# Mutating a minibinder against a rose TIR domain protein

The target is a putative TIR domain-containing protein from Rosa.

Target sequence: MVSALSSSPSFPHSWRYDVFVSFRGEDTRYNFVDHLFSAVHHKGINTFIDSNDIKRGQELSSTLVAAIEESRICIILFSENYASSKWCLDELVKILECKHSKQQTVWPIFYKVDPSDVRNQRGAYGQALAYHEYRFHDNMPKVLCWRAALTEAANLAGWSFLDG

Starting minibinder sequence: MRRRREEDAEETKRDIKIAETIIYHLSKYLRDNGGDEDEERRRRLRRLLEVLIEILERLRRRLRRQ

Predicted complex (target, then binder):
């Protein structure tokens, strides 16, 4: 509830990070993509990089949530095994929430995956989401939320990957 | 037996596409946000764009040799 005595709630107006990068490290380890994001960080761009390689616990940490909320640009690298990780999908949902509430810019990038497979959850993405439907049968709203997030993010790509 | 030369060329083409995609988004962002209040962020992002263009040039040369 907004305080009755103030005109509006304050949102963070300063961005701690220039770029937040969400990706599945196992798909990119020791290749161009991994080196690119490391180089971005070392060039003095304020970058938070989440490889999603090793996860513990069931929820996004408060540090990670704050990083997403305080980043001006969020890059999502969709790769073969991105959707197989529930942590990547939870992160994706949070990024899109922040896009809608905080005017953050989101750049989807497709690495060795067809954008239509991400948009429509086919191929590896179809297999991943079918497995999540099996694992999370008692929480289908969450799985449907993941599907909607994938579709929304794929539709943000613009011209670069949408010609097929 | 695999054809490593063909696989290397296809990988280089994909890397070029990634670099081009990021360059496209960054160029558009910088044009659309010319009134961005954080001038130091704008300078950092323009430097990133210069680095990405240099990387793209190196990738294109590598592809021609493959």
């Amino acid at each position: 509830m907004v305080s009755a005595l103030s005109s509006s709630p304050s949102f963070p107006h300063s961005w701690r990070y220039d770029v937040f990068v969400s990706f599945r490290g196992e798909d990119t380890r020791y290749n161009f993509v991994d080196h690119l994001f490391s180089a971005v960080h070392h060039k003095g761009i304020n970058t938070f990089i989440d490889s999603n390689d090793i996860k513990r616990g069931q929820e996004l940490s408060s540090t990670l949530v704050a990083a997403i909320e305080e980043s001006r640009i969020c890059i999502i690298l969709f790769s073969e095994n991105y959707a197989s990780s529930k942590w990547c999908l939870d992160e994706l949902v949070k990024i899109l929430e922040c896009k809608h509430s905080k005017q953050q810019t989101v750049w989807p990038i497709f690495y060795k995956v067809d954008p239509s497979d991400v948009r429509n959850q086919r191929g590896a993405y179809g297999q991943a989401l079918a497995y999540h439907e099996y694992r999370f049968h008692d929480n289908m709203p969450k799985v449907l939320c993941w599907r909607a997030a994938l579709t929304e993010a794929a539709n943000l790509a613009g011209w670069s990957f949408l010609d097929g | 037996m695999r054809r490593r030369r063909e696989e290397d060329a296809e990988e280089t083409k994909r890397d070029i596409k990634i670099a081009e995609t990021i360059i496209y988004h960054l160029s558009k962002y910088l044009r659309d946000n010319g009134g961005d209040e954080d001038e130091e962020r704008r300078r950092r992002l323009r430097r990133l764009l210069e680095v990405l263009i240099e990387i793209l040039e190196r990738l294109r040369r590598r592809l021609r040799r493959q």

All structures and effects on binding described here are computed predictions, not measurements.

## L48D

Binder L48, in helix 2, rests against target V40 and I45. For the L48D variant, the predicted strength of binding shrinks sharply. The binder can no longer be placed reliably on the target. Aspartate is short and charged, and stripping its water away against two aliphatic side chains is probably too costly. The parent sequence, the best one so far, keeps L48.

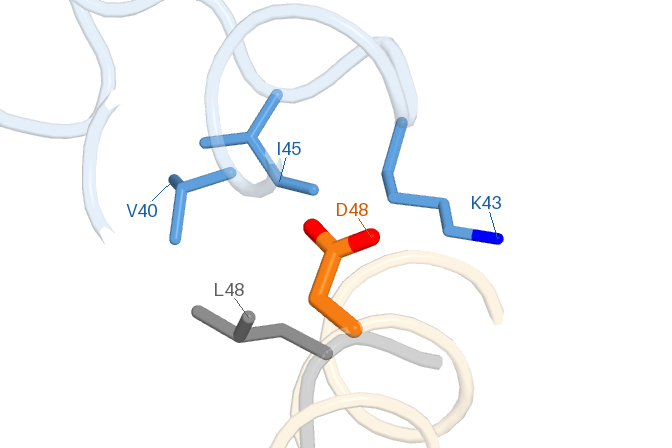
L48D laid onto the parent pose, with the old side chain gray, the new one orange and target V40, K43 and I45 blue. Only one of the repeated predictions is pictured each time, with dashes for its possible hydrogen bonds; the discussion ignores those that don't recur across predictions.

## Y24W/L26A

In binder helix 1, Y24 lies against target W159 and hydrogen bonds to it, while L26 touches target W107. Following Y24W/L26A, predicted binding is reduced, and the pair is dropped. No dependable pose emerges. Alanine may leave a gap beside W107, but this design alone cannot separate the two mutations.

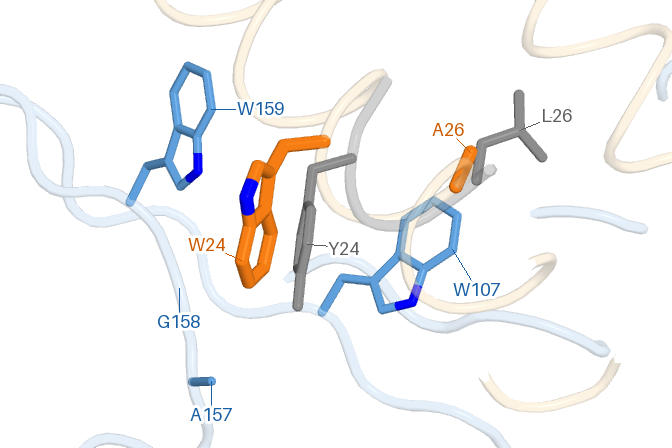
Y24W/L26A with target W107, A157, G158 and W159.

## L26M

Here only binder L26, the leucine against target W107, changes. One would expect the L26M variant to bind much more weakly than the parent sequence, which stays as it is. The pose is too uncertain to read contacts from. Methionine is hydrophobic too, so the position may depend on leucine's branched, less flexible shape.

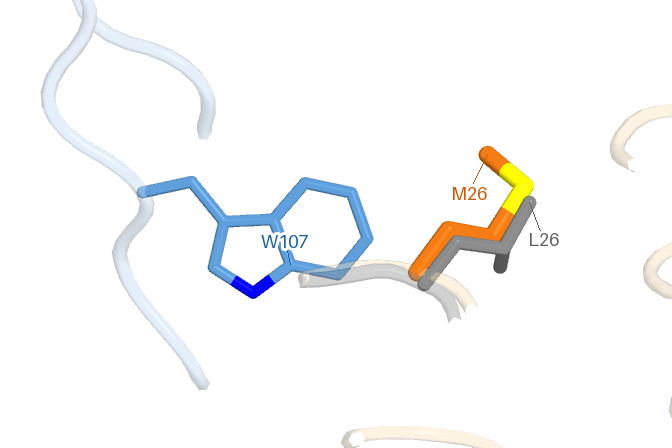
L26M laid onto the parent pose, beside target W107.

## L26M/Y29V

This design pairs L26M, beside target W107, with a mutation of binder Y29, whose ring meets target R72, I73, T105 and W107 and which hydrogen bonds to R72. In the predictions, L26M/Y29V appears to compromise binding severely and is not kept. Again there is no trustworthy pose. Valine lacks tyrosine's reach and hydroxyl, but L26M does great damage alone, so the share due to Y29V is unknown.

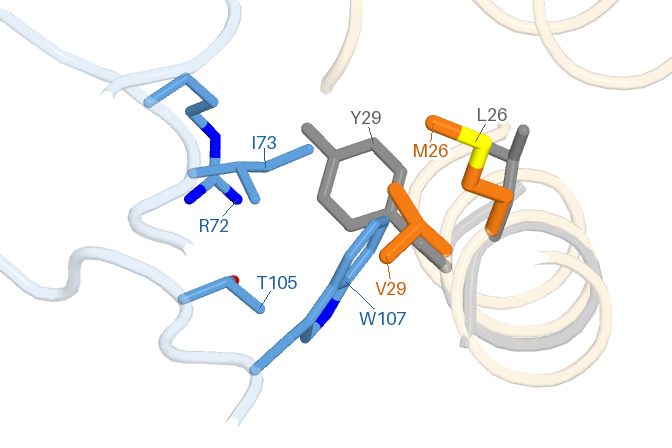
L26M/Y29V laid onto the parent pose, with target R72, I73, T105 and W107.

## Y24W

Binder Y24, which contacts and hydrogen bonds to target W159, now becomes tryptophan with L26 intact. If Y24W is made, binding is likely to be far better, and this design becomes the parent sequence.

W24 has no consistent target contact in this model, although binder N33 gains a hydrogen bond to target R72. The larger ring may alter how helix 1 sits, but the contacts do not really explain so large a gain. The result does point to L26A as the liability in Y24W/L26A.

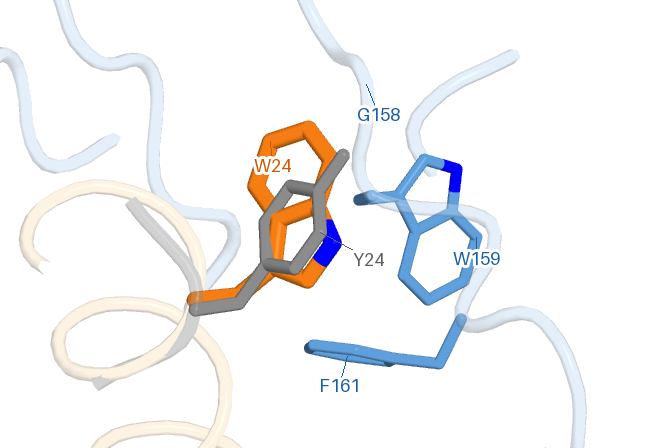
Y24W with target G158, W159 and F161.

## I18V

In the new parent sequence, binder I18 in helix 1 sits against target F32 and Y111. Set against that parent, the I18V variant is practically indistinguishable in predicted binding, so I18 stays. V18 keeps Y111 and trades F32 for target I109, which binder T21 also reaches. This patch seems able to absorb the loss of a methyl group by repacking.

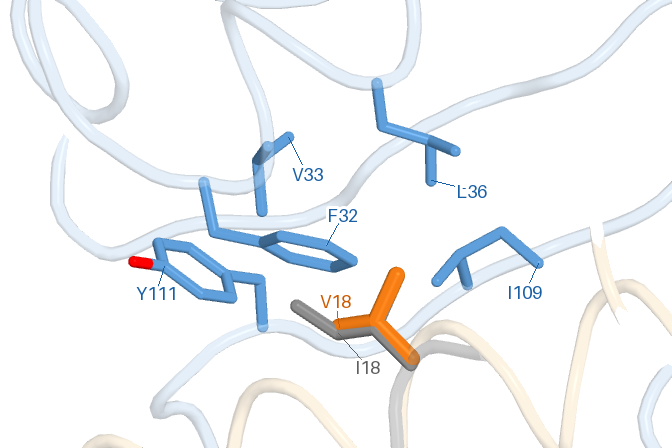
I18V with target F32, V33, L36, I109 and Y111.

## I22Y/H25M

Further along helix 1, binder I22 touches target I109, and H25 lies on target W107 while hydrogen bonding to the backbone of target P108. For the I22Y/H25M variant, computed binding strength falls steeply, and neither mutation is kept. The binder finds no convincing placement. Tyrosine may be too bulky at 22, and methionine cannot donate histidine's hydrogen bond; either could be responsible.

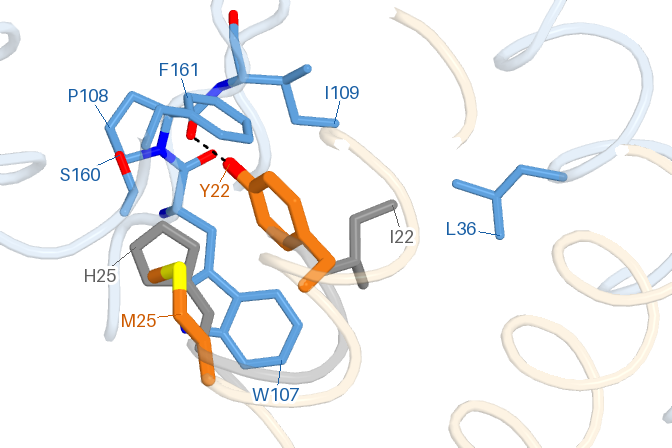
I22Y/H25M with target L36, W107, P108, I109 and F161.

## H25Y/K28R

Binder H25, the partner of target W107 and the P108 backbone, changes together with K28, a helix 1 residue with no regular target contact. Following H25Y/K28R, predicted binding is enhanced, and both mutations enter the parent sequence.

Y25 preserves the W107 contact and the backbone hydrogen bond, and it also packs against P108. R28 stays unengaged. A larger ring that still donates a hydrogen bond is a plausible explanation, though neither mutation is tested alone.

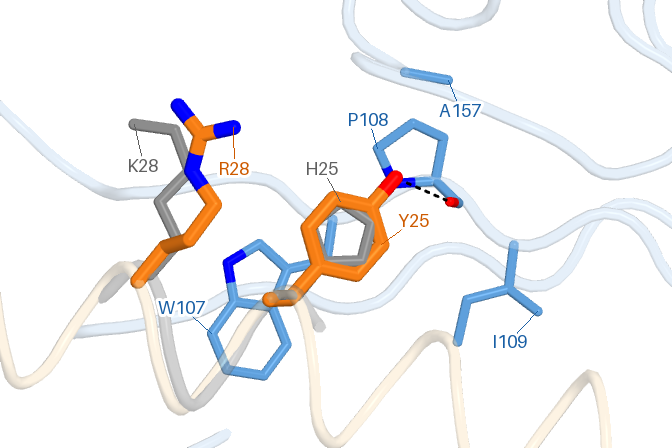
H25Y/K28R with target W107, P108, I109 and A157.

## W24Y/L52R

In the current parent sequence, binder W24 leans on target W159, and L52 in helix 2 just grazes target L36. One would expect the W24Y/L52R variant to bind far more weakly, and it is discarded. The binder adopts a different pose, with Y24 lacking a stable partner and R52 brushing target W159 and S160. Undoing Y24W probably hurts, and a charge facing the hydrophobic surface around L36 may help displace the binder.

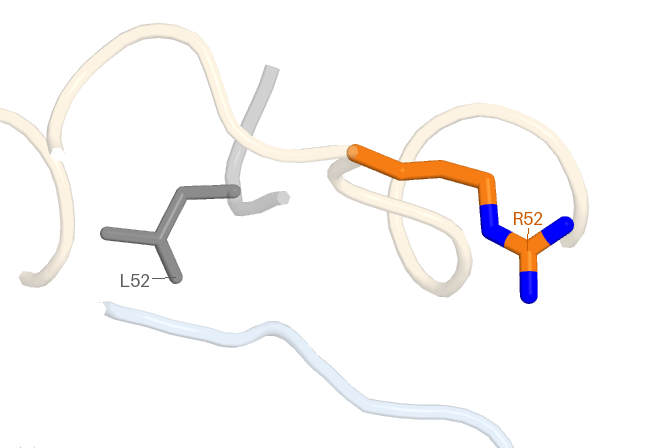
L52R, with the old binder laid onto the new pose and no target residue near enough to draw.

## R41Y/I55A

These mutations lie far apart on helix 2, where binder R41 contacts target W15, D18 and R72, and I55 contacts target F32. In the models, R41Y/I55A appears to weaken binding greatly, so the parent sequence stands.

Y41 keeps D18 and R72 but loses W15, while A55 still reaches F32. Binder R14, T21 and V51 pick up contacts, yet binder Y29 and N33 both lose their hydrogen bonds to R72. Removing the positive charge beside D18 may unsettle this polar end of the interface, although the smaller side chain at 55 could contribute.

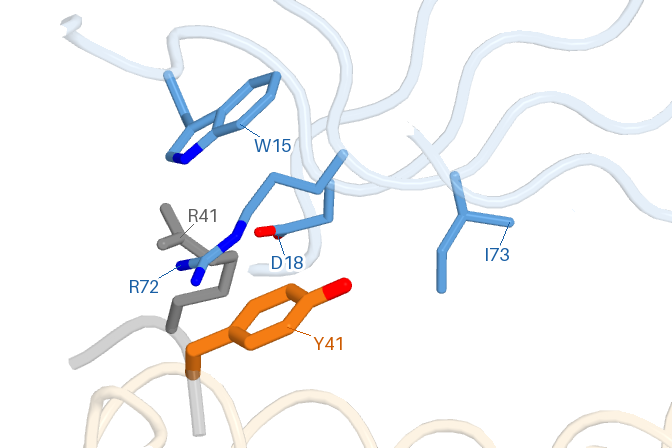
R41Y with target W15, D18, R72 and I73.

## D15S/Y29R

Binder D15 in helix 1 touches target F32, and Y29 occupies the site formed by target R72, I73, T105 and W107. If D15S/Y29R is made, binding is likely to be much poorer, and the pair is left behind. The predicted pose is unreliable. Arginine at 29 would remove the ring and bring a like charge up to R72, a reasonable suspect, though D15S cannot be cleared.

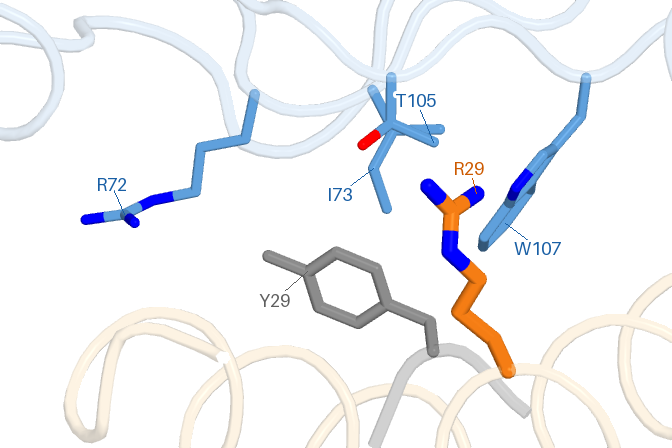
Y29R with target R72, I73, T105 and W107.

## Y29E

Binder Y29 now changes alone, putting an acid where the tyrosine packs and hydrogen bonds to target R72. Set against the parent sequence, the Y29E variant is far inferior in predicted binding and is rejected.

E29 retains only target W107 and forms no salt bridge with R72. Binder N33 also loses its bond to R72, and binder R41 lets go of target W15 and D18. The site apparently needs tyrosine's broad packing surface, for which a complementary charge is no substitute.

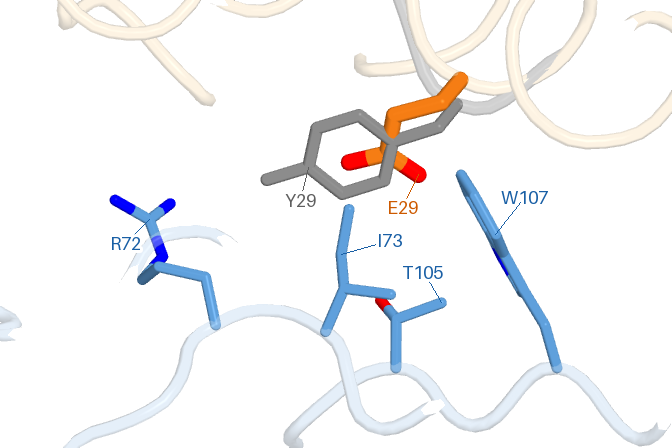
Y29E with target R72, I73, T105 and W107.

## D15L/R44F/L45M

Binder D15 touches target F32. On helix 2, R44 forms a salt bridge with target D18 and contacts target N46, while L45 meets target I73. For the D15L/R44F/L45M variant, modelled binding strength drops heavily, and none of the three is retained. With no credible pose, the cause is hard to assign. Phenylalanine cannot make the salt bridge, however, and may leave the target's acid poorly compensated.

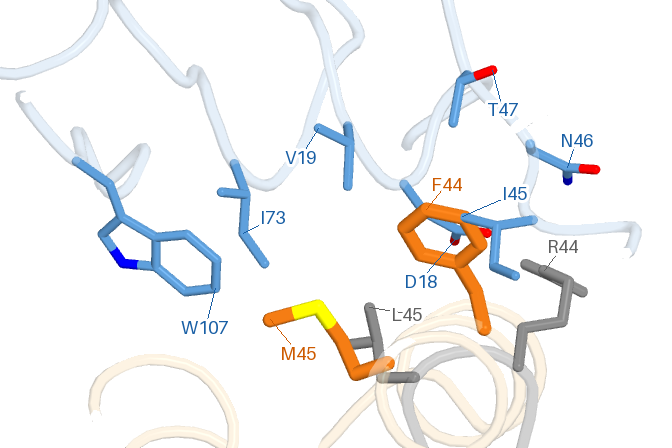
R44F and L45M laid onto the parent pose, with target residues including D18, I45, N46 and I73.

## D15E/T21S/R28K

All three positions are in binder helix 1, where D15 contacts target F32 and neither T21 nor R28 has a persistent partner. Following D15E/T21S/R28K, predicted binding is enhanced, and this design becomes the parent sequence.

E15 keeps F32 and reaches a salt bridge with target R29, S21 settles against target I109 and F161, and K28 remains free. Binder E11, R14 and I18 gain contacts with target R29, Y111 and L77, respectively, while binder N33 and I55 lose target R72 and F32. The longer acid and the smaller residue at 21 may let helix 1 seat more closely, but their effects are not separated.

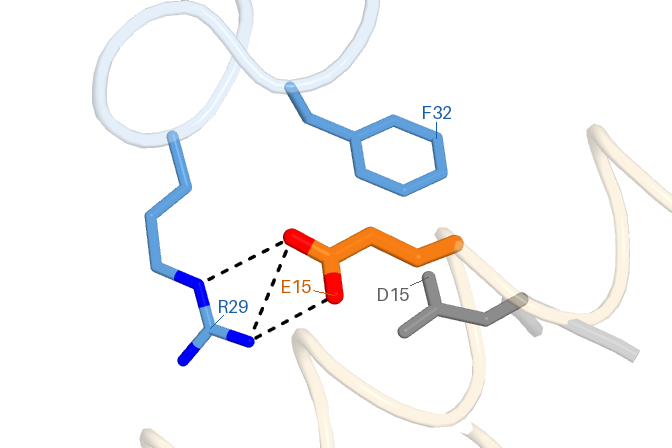
D15E with target R29 and F32.

## E15Q/I18V/I22L

Binder E15 pairs with target R29 and touches F32. Binder I18 contacts target F32, L77 and Y111, and binder I22 contacts target F37 and I109. One would expect the E15Q/I18V/I22L variant to bind about as tightly as the parent sequence, which is retained.

Q15 keeps F32 without the salt bridge, V18 lies against F32 and I109, and L22 adds target I75. Binder R62 also no longer sits near the like charge of target R29. Repacking and reduced repulsion may offset the lost ion pair.

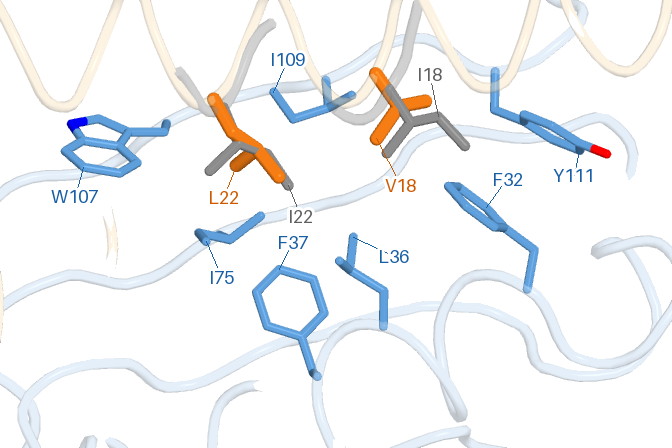
I18V and I22L with target residues including F32, F37, I75, I109 and Y111.

## E15Q/I18V

This design leaves binder I22 alone and changes only E15, the partner of target R29 and F32, and I18, which meets target F32, L77 and Y111. In the predictions, E15Q/I18V appears to be neutral and is not carried forward.

Q15 holds F32, and V18 contacts target F32, L77 and I109. Binder L59 loses F32, and binder R62 is again clear of target R29. The similar outcomes with and without I22L suggest that leucine is tolerated there. The salt bridge looks dispensable too, a reason not to credit it alone for the earlier gain.

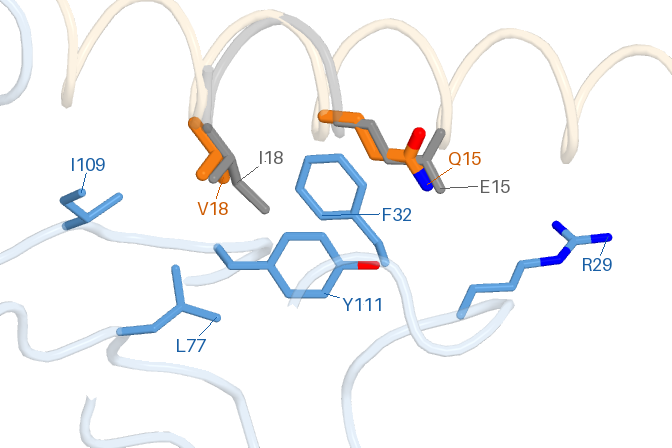
E15Q/I18V with target R29, F32, L77, I109 and Y111.

## The final design: D15E/T21S/Y24W/H25Y

The best design comes from the D15E/T21S/R28K step, which returns position 28 to its original lysine. Its interface is modelled with confidence, and it is predicted to bind far better than the starting minibinder.

Final sequence: MRRRREEDAEETKREIKIAESIIWYLSKYLRDNGGDEDEERRRRLRRLLEVLIEILERLRRRLRRQ

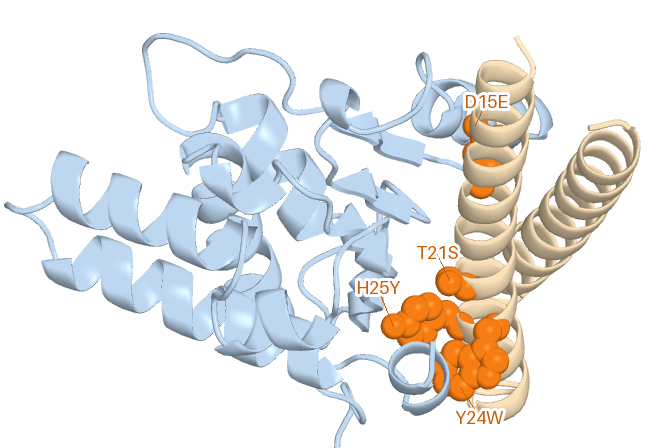
The final complex, with the target pale blue, the binder pale orange and the side chains of D15E/T21S/Y24W/H25Y as orange spheres.

## What this target wants from a binder

The predictions favor an aromatic cluster on binder helix 1. Tryptophan at 24 gives the clearest single gain and ends up against target G158 and F161. Position 25 suits a ring that can cover target W107 and hydrogen bond to the P108 backbone. Leucine is preferred at 26, and tyrosine at 29 beside target R72.

Earlier in that helix, the models are more permissive. They accept isoleucine or valine at 18, isoleucine or leucine at 22, and glutamate or glutamine at 15, alongside a small serine at 21.

On helix 2, the favored designs keep L48 against target V40 and I45. They also retain hydrophobic residues at 45, 52 and 55 and arginines at 41 and 44 facing target D18, although that evidence comes from combined mutations. The predictions argue against a charge at 29 or 48, and possibly 52, and against alanine or methionine at 26.